Researcher: The target is bacterial single-stranded DNA-binding protein: MDLNKAYILGRLTADPQLRSTKAGQSVAVFSVATNRVWTDKENKKQEAVEFHNIVVWGRQAEVASKFLLKGQMVLIEGRIQTRSYDGKDGAKRYVTEIVAERVQFGPKAGGSGGSVPSEERTPASGSKAPEVEEIPTINIDDDIKEEDLPF

The starting nanobody, numbered sequentially, is: EVQLVESGGGLVQPGGSLRLSCAASGFNIGGDYFIGWVRRAPGKGEELVARILPSLDLTYYADSVKGRFTISADISKNTAYLQMNSLRVEDTAVYYCARQPAGGAYPDDFDIWGQGTLVTVSS

Structure prediction before any mutation:
């Protein structure tokens, strides 16, 4: 079996754009910047920034576009996909995107565990298994699934 | 109406410095746009030299200029700058300021270009 997975943790460069396909399916598109800093053999500080195109489908696109903002940290788990499009000059062009399977919001997202308040609930008061992750997570499966966005 | 106007080009000796300016009108450079510098030398293709997302202070530099050039922006003056130090003869080119939408990074999606300013590095 083949494997196609990518993990990107970084900041949005702009608010997501929510669009609809001709078939009426929602899609959100945004870019995530990742910054890499290291010290080389000569003790000089080096820096590189990479920009990643993210595509989110379906209900999670609607949630992502509603909750994610420019500058916010996000963790993207998805698959790499290269597609073609026609450039403004009519030439066929190619773009590499990460199709999100799971999106986790960073600190600016607010509530942890989706709609659950972030107020601490001790095991004594809830005794429920902690369904809430420390970082809000949109429960997104492969591709477009009805897997719950917290609506 | 949406315009980018470059200035600051000229003739300079190797090792010298120049500061290019890119004045924007018709939009706010603090919005969701990269402002970039692209150069074209005679007989060569174009090269993205540097770009900045002013709102988040995110910068990119080509390897050929890293450590020598600094891109910056002053949102209050709606102007981006390229400080070029330690100039070399191979930096001789027409330098263009260009705008790129920050959401989704498509190749070749600079949508507004300035007229260019000539930088000549010669003895």
């Amino acid at each position: 079996m083949d494997l196609n997975k990518a993990y990107i943790l970084g900041r949005l460069t702009a608010d997501p754009q929510l669009r609809s396909t001709k078939a009426g399916q929602s899609v959100a598109v945004f870019s995530v910047a990742t910054n890499r800093v290291w010290t080389d053999k000569e003790n000089k500080k080096q820096e590189a920034v990479e920009f990643h195109n993210i595509v989110v489908w379906g209900r999670q696109a609607e949630v992502a576009s509603k909750f994610l903002l420019k500058g916010q940290m996000v963790l993207i788990e998805g698959r790499i996909q290269t597609r073609s499009y026609d450039g403004k000059d009519g030439a066929k062009r190619y773009v590499t995107e990460i199709v999100a399977e799971r999106v986790q919001f960073g600190p600016k997202a607010g509530g942890s565990g989706g709609s659950v308040p972030s107020e601490e609930r001790t095991p004594a008061s809830g005794s429920k298994a902690p369904e809430v992750e420390e970082i809000p997570t949109i429960n997104i499966d492969d591709d477009i699934k009805e897997e719950d966005l917290p609506f | 109406e949406v315009q980018l106007v470059e200035s600051g080009g000229g003739l300079v000796q190797p090792g010298g410095s120049l500061r290019l300016s890119c004045a924007a009108s018709g939009f706010n450079i603090g919005g969701d746009y990269f402002i970039g510098w692209v150069r074209r030398a005679p007989g060569k293709g174009e090269e993205l030299v540097a770009r900045i997302l002013p709102s988040l202070d995110l910068t990119y530099y080509a390897d050929s200029v890293k450590g020598r050039f600094t891109i910056s922006a002053d949102i209050s003056k709606n102007t981006a700058y390229l400080q070029m130090n330690s100039l070399r003869v191979e930096d001789t080119a027409v330098y263009y300021c260009a705008r790129q939408p920050a959401g989704g990074a498509y190749p070749d999606d600079f949508d507004i270009w300035g007229q260019g300013t000539l930088v000549t590095v010669s003895s």

Modeller: Every structure and binding outcome here comes from computational prediction, not measurement.

Researcher: If the starting nanobody, our baseline, acquires S55D and G103P, which way does binding move?

Modeller: Downward, by prediction. In the baseline, binder Ser55 in CDR2 hydrogen-bonds to target Lys70, while Gly103 in CDR3 grazes target Thr13 and Ala14. The variant cannot be placed reliably, and neither substitution can be singled out.

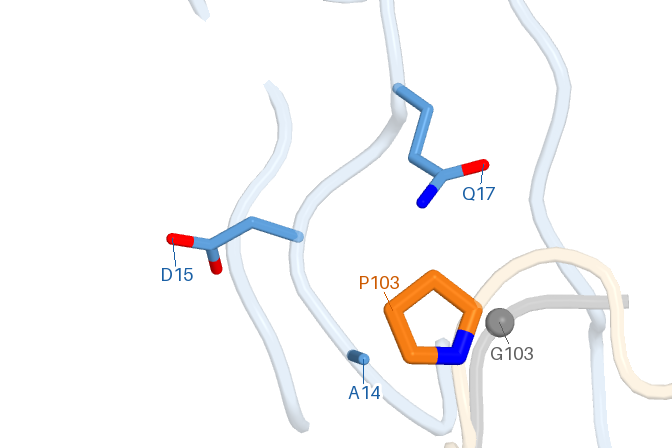
G103P is shown near target Ala14, Asp15 and Gln17, with the old side chain gray, the new one orange and target residues blue. The close-ups each come from a single predicted structure, whose polar contacts are dashed; the discussion ignores those that don't recur across predictions.

Researcher: Is it true that F34V with D108N would impair recognition?

Modeller: True, predicted recognition is impaired. Binder Phe34 in CDR1 rests against target Phe51, and Asp108 in CDR3 only brushes target Arg93. No dependable structure shows what their replacements do.

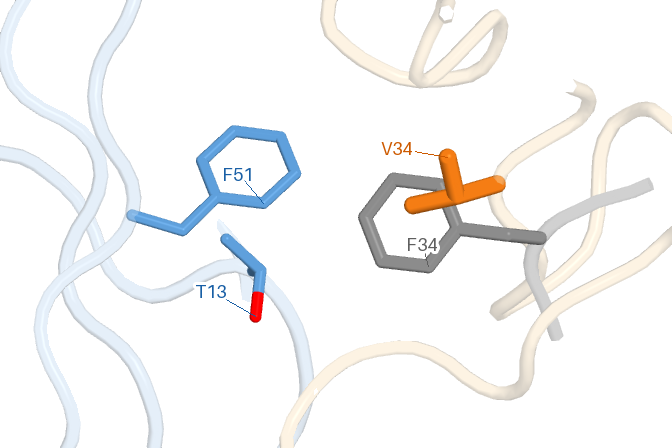
F34V is shown beside target Thr13 and Phe51.

Researcher: Is F34V alone likely to gain or lose affinity?

Modeller: It is predicted to lose affinity, so this substitution is harmful by itself. Its placement is uncertain, but valine may be too short to reach target Phe51 as the phenylalanine ring does.

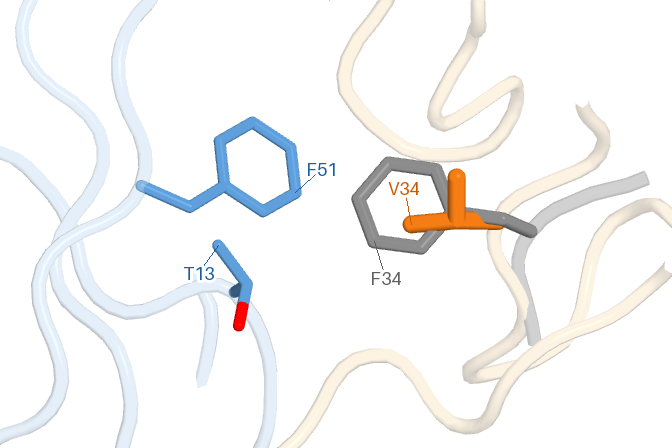
Target Thr13 and Phe51 appear with F34V.

Researcher: Does P107L make the binder stickier?

Modeller: No, it is modelled as about equally sticky. In CDR3, Pro107 makes a backbone hydrogen bond to target Tyr85. Leucine instead lies against target Tyr85 and Val95, while binder Tyr106 loses its contact with that tyrosine. The gains and losses may cancel, and the baseline stays.

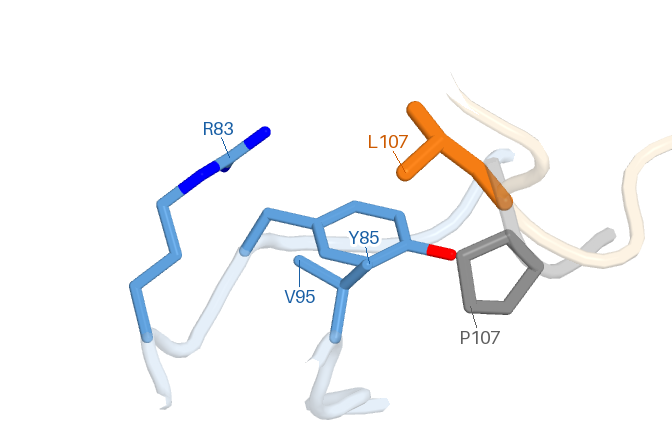
P107L is shown with target Arg83, Tyr85 and Val95.

Researcher: How would binding shift with L53K and L58R?

Modeller: It is expected to weaken. These CDR2 leucines contact target Thr13 and Phe51, respectively. The variant has no trustworthy arrangement, but putting charges where nonpolar surfaces meet plausibly costs both packing and hydration.

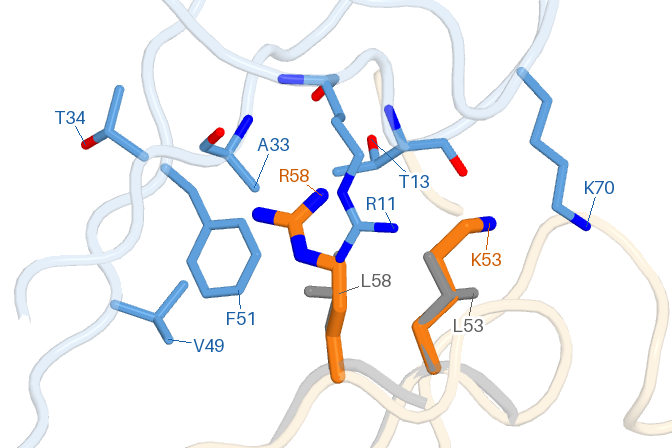
L53K and L58R are shown with target residues including Arg11, Thr13, Val49 and Phe51.

Researcher: Could D32W with A102F give a tighter hold?

Modeller: No, the predicted hold is looser. Binder Asp32 in CDR1 touches target Ala14 and forms a salt bridge with target Lys70. Ala102 in CDR3 sits against target Thr13 and hydrogen-bonds to it through the backbone. The aromatic replacements remove a charge and may crowd the site, though their positions are unresolved.

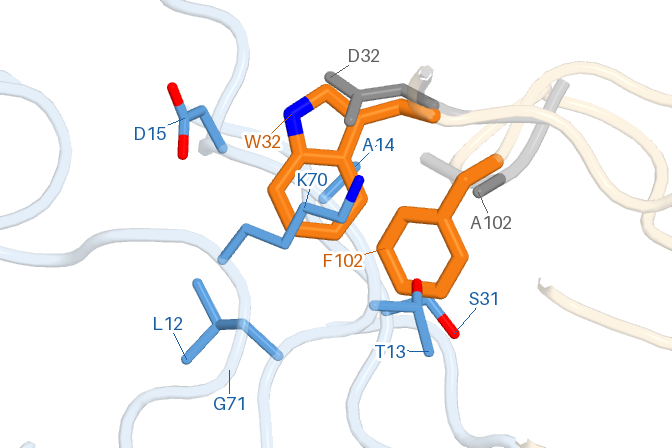
D32W and A102F are shown around target Thr13, Ala14 and Lys70.

Researcher: Suppose the baseline acquires D32I. Where does binding go?

Modeller: Most likely downward, the prediction says. The new contacts are unknown, but isoleucine cannot keep the salt bridge to target Lys70, which suggests that the aspartate's charge matters.

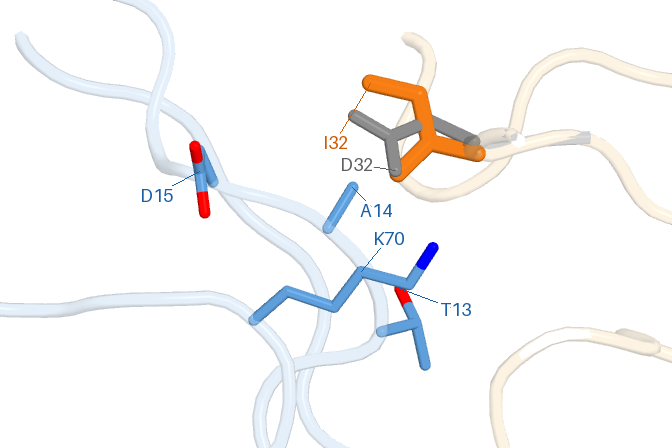
D32I is shown with target Thr13, Ala14, Asp15 and Lys70.

Researcher: D32F with F34L would impair recognition. True?

Modeller: True, computed recognition suffers, and no clear binding mode emerges. The pair removes both the charge facing target Lys70 and the ring against target Phe51, so leucine's own effect remains unknown.

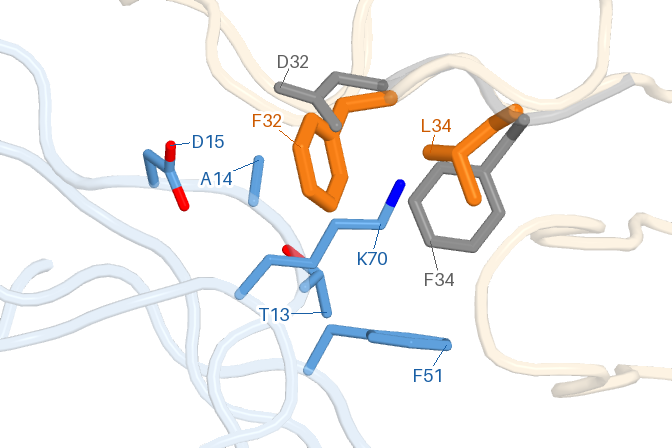
D32F and F34L are shown near target Ala14, Phe51 and Lys70.

Researcher: Would a design with G104T and D108L gain or lose affinity?

Modeller: It is predicted to gain a great deal, and becomes the baseline. Both CDR3 positions start with marginal contacts, Gly104 to target Phe30, Ser31 and Asn53, and Asp108 to target Arg93. Now Thr104 meets target Val29, and Leu108 lies against Arg93. Binder Gly103 gains a backbone-to-backbone hydrogen bond with target Ser31, and binder Tyr60 reaches target Phe51.

In exchange, binder Gly31, Asp32 and Arg51 lose contacts with target Lys70, Ala14 and Phe51, respectively, and framework Glu46 approaches the like-charged target Asp89. Better seating of CDR3 may outweigh these costs, but the credit belongs to the pair.

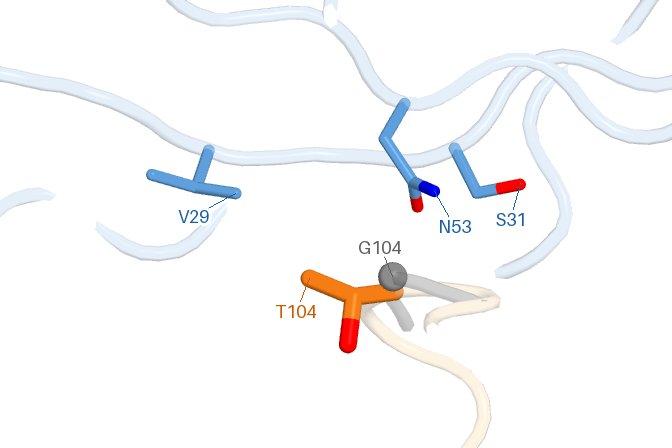
G104T is shown with target Val29, Ser31 and Asn53.

Researcher: Does F34I make this baseline stickier?

Modeller: Yes, it is predicted to be stickier, and is carried forward. Binder Phe34 touches target Thr13 and Phe51, whereas isoleucine keeps only Phe51. Binder Arg51 returns to that ring, binder Leu56 meets target Gly71, and binder Thr59 pairs backbones with target Val49, although Thr104 leaves target Val29. Isoleucine may let CDR2 settle while reaching farther than valine, though the valine result comes from a different baseline.

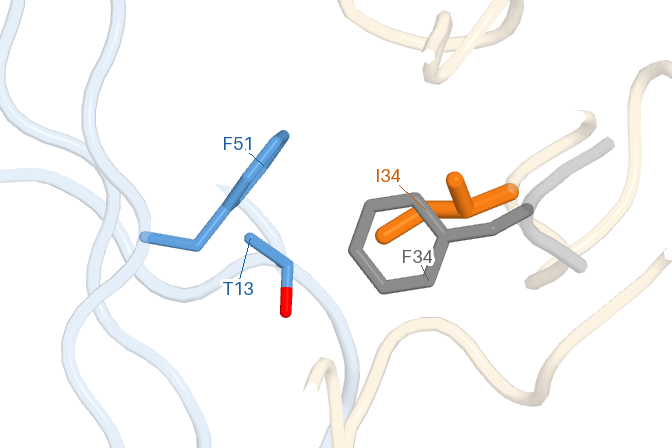
F34I is shown beside target Thr13 and Phe51.

Researcher: How would binding shift if the binder took on A102S and D109Y?

Modeller: It is predicted to weaken sharply. Binder Ala102 packs and hydrogen-bonds with target Thr13, while Asp109 in CDR3 only skims target Tyr85. Serine's polarity or tyrosine's bulk could be responsible, but there is no reliable complex to tell from.

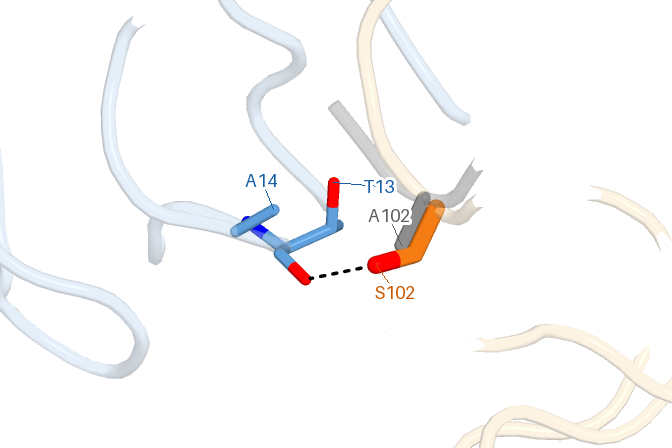
A102S is shown with target Thr13 and Ala14.

Researcher: Could S55G with Y106F tighten the hold?

Modeller: No, the modelled hold is far looser, with no settled placement. Binder Ser55 hydrogen-bonds to target Lys70. Tyr106 in CDR3 lies across target Asn53, Val95 and Glu97, hydrogen-bonding to the last. Each substitution removes a hydroxyl, so either bond, or both, may matter.

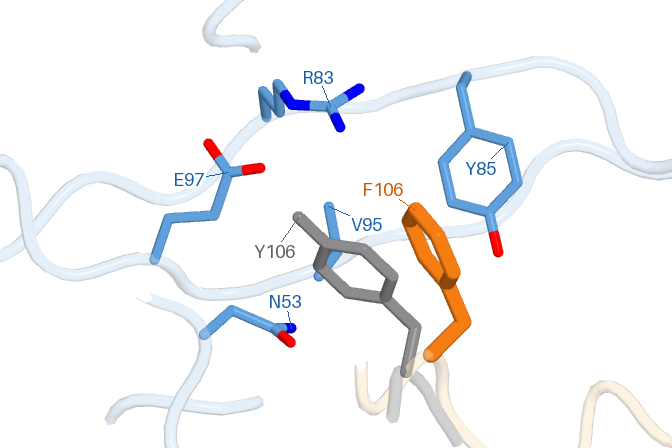
Y106F is shown among target Asn53, Arg83, Tyr85, Val95 and Glu97.

Researcher: If the baseline acquires A105R, which way does binding move?

Modeller: Steeply downward, by prediction. Ala105 in CDR3 touches target Phe51, and its backbone hydrogen-bonds to target Ser31 and Asn53. Arginine's contacts are undetermined, but such a long, charged side chain probably cannot fit where the backbone lies so close.

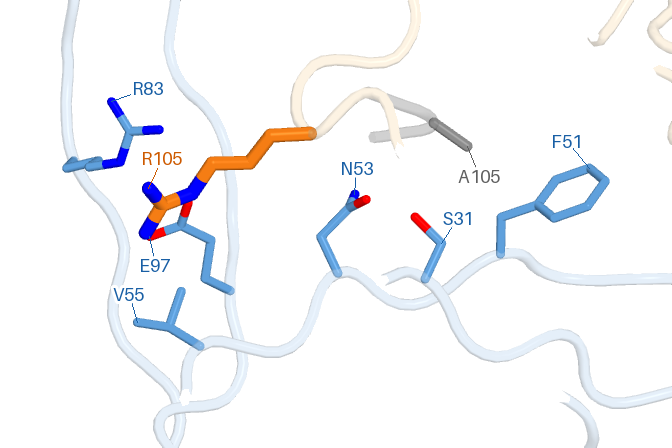
A105R is shown with target residues including Ser31, Phe51 and Asn53.

Researcher: Is it true that I34F with G103P would impair recognition?

Modeller: Not true; predicted recognition stays about steady, and the baseline is unchanged. Binder Phe34 regains target Thr13 alongside Phe51. Pro103 keeps glycine's backbone bonds to target Ser31, adds one to Thr13, and contacts target Ala14, Gln17 and Phe30. Binder Thr104 regains target Val29, and Tyr106 bonds to target Arg83. However, binder Asp32, Arg51 and Leu56 lose packing with target Lys70, Phe51 and Gly71, respectively. Proline may be offsetting the return to phenylalanine.

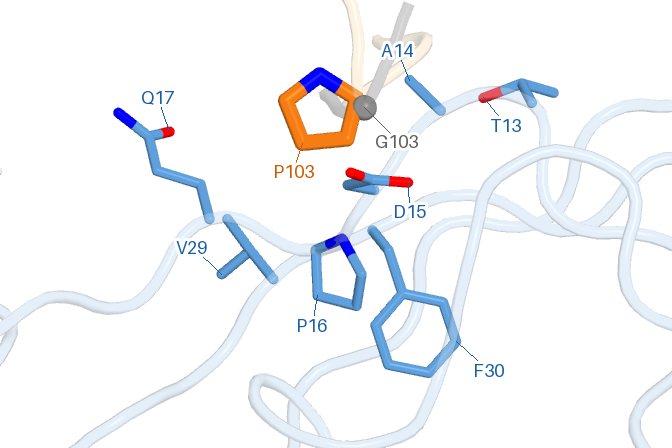
G103P is shown with target residues including Thr13, Ala14, Gln17 and Phe30.

Researcher: Is a design with R51Y and G103A likely to gain or lose affinity?

Modeller: It is expected to lose a lot. Binder Arg51 in CDR2 leans on target Phe51, and Gly103 pairs backbones with target Ser31. The variant gives no credible geometry. Since position 103 can accommodate proline, tyrosine is the likelier cause, but it is not isolated.

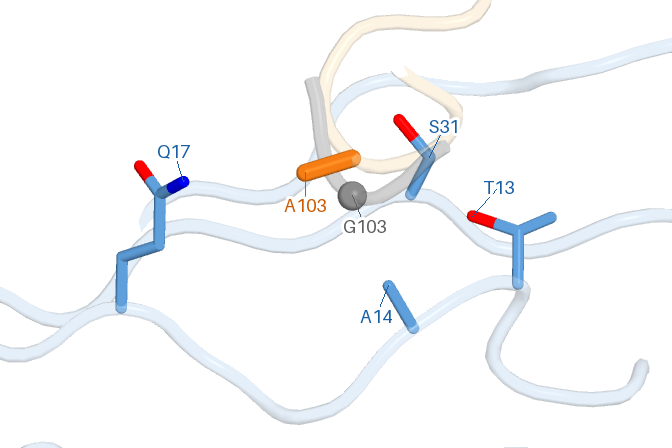
G103A is shown with target Thr13, Ala14, Gln17 and Ser31.

Researcher: Do G30E and G103N make the binder stickier?

Modeller: Yes, this design is modelled as stickier and becomes the baseline. Position 30 in CDR1 only grazes target Lys70, before and after. Binder Asn103 keeps the backbone bonds to target Ser31, and adds packing against target Ala14 and a hydrogen bond to the backbone of target Asp15. Binder Thr59 loses its bond to target Val49. The contacts point to asparagine, though glutamate could contribute.

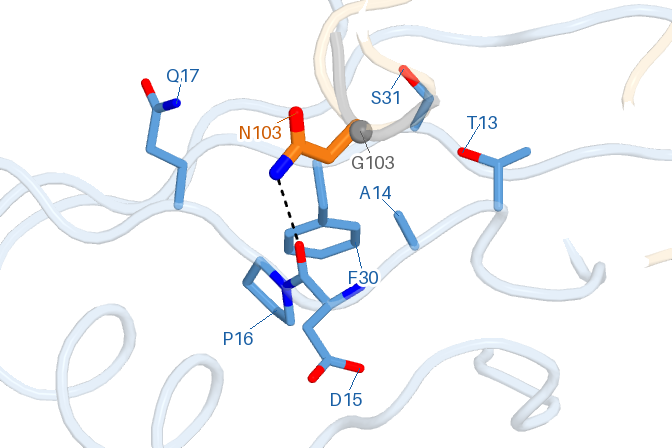
G103N is shown with target residues including Ala14, Asp15 and Ser31.

Researcher: How would binding shift with D32K and L58W?

Modeller: It is predicted to weaken greatly. Binder Asp32 touches target Ala14 and pairs with target Lys70, so lysine could turn attraction into repulsion. Binder Leu58 fits against target Val49 and Phe51, where tryptophan may be too large. Both are inferences, as the variant's position is uncertain.

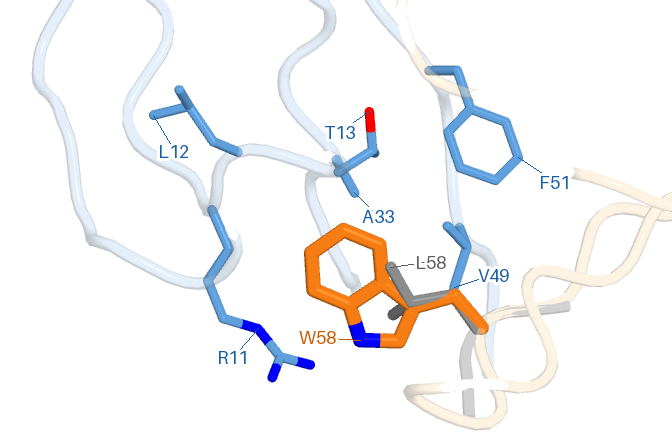
L58W is shown with target residues including Ala33, Val49 and Phe51.

Researcher: Which design is best overall?

Modeller: The one carrying G30E, F34I, G103N, G104T and D108L, predicted to bind far better than the start in a confidently modelled complex: EVQLVESGGGLVQPGGSLRLSCAASGFNIEGDYIIGWVRRAPGKGEELVARILPSLDLTYYADSVKGRFTISADISKNTAYLQMNSLRVEDTAVYYCARQPANTAYPLDFDIWGQGTLVTVSS

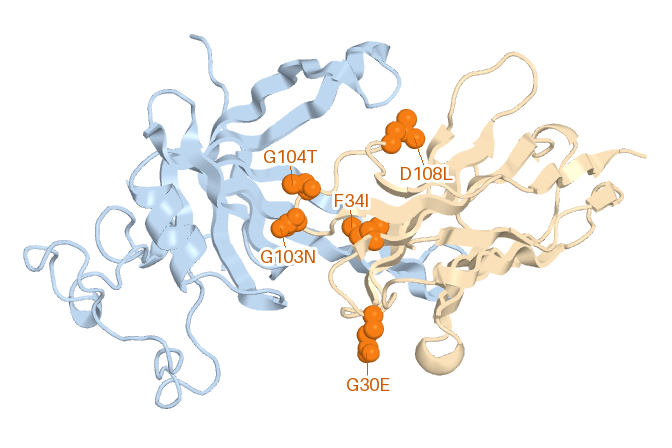
The whole complex shows the target in pale blue and the binder in pale orange, with side chains that differ from the start as orange spheres.

Researcher: What does this target want from a binder?

Modeller: The predictions favor a CDR3 whose backbone hydrogen-bonds to target Thr13, Ser31 and Asn53. That goes with small alanines at binder positions 102 and 105, an asparagine at 103 reaching the target backbone, and a tyrosine at 106 bonding to target Glu97. Binder Thr104 and Leu108 are favored as a pair, although Leu108 is not among the final complex's main contacts.

They also favor packing around target Phe51 by binder Ile34, Arg51, Leu58 and Tyr60, with binder Leu53 and Leu56 covering target Thr13. Target Lys70 is best served by an acid at binder position 32 and a hydrogen-bond partner at 55, while framework Glu46 forms a salt bridge with target Arg93.

They disfavor losing the acid at 32, shortening 34 to valine and placing arginine at 105. Less certainly, because those substitutions come in pairs, they argue against charges at 53 and 58, new aromatics at 51, 58 and 102, and removing the hydroxyls at 55 and 106.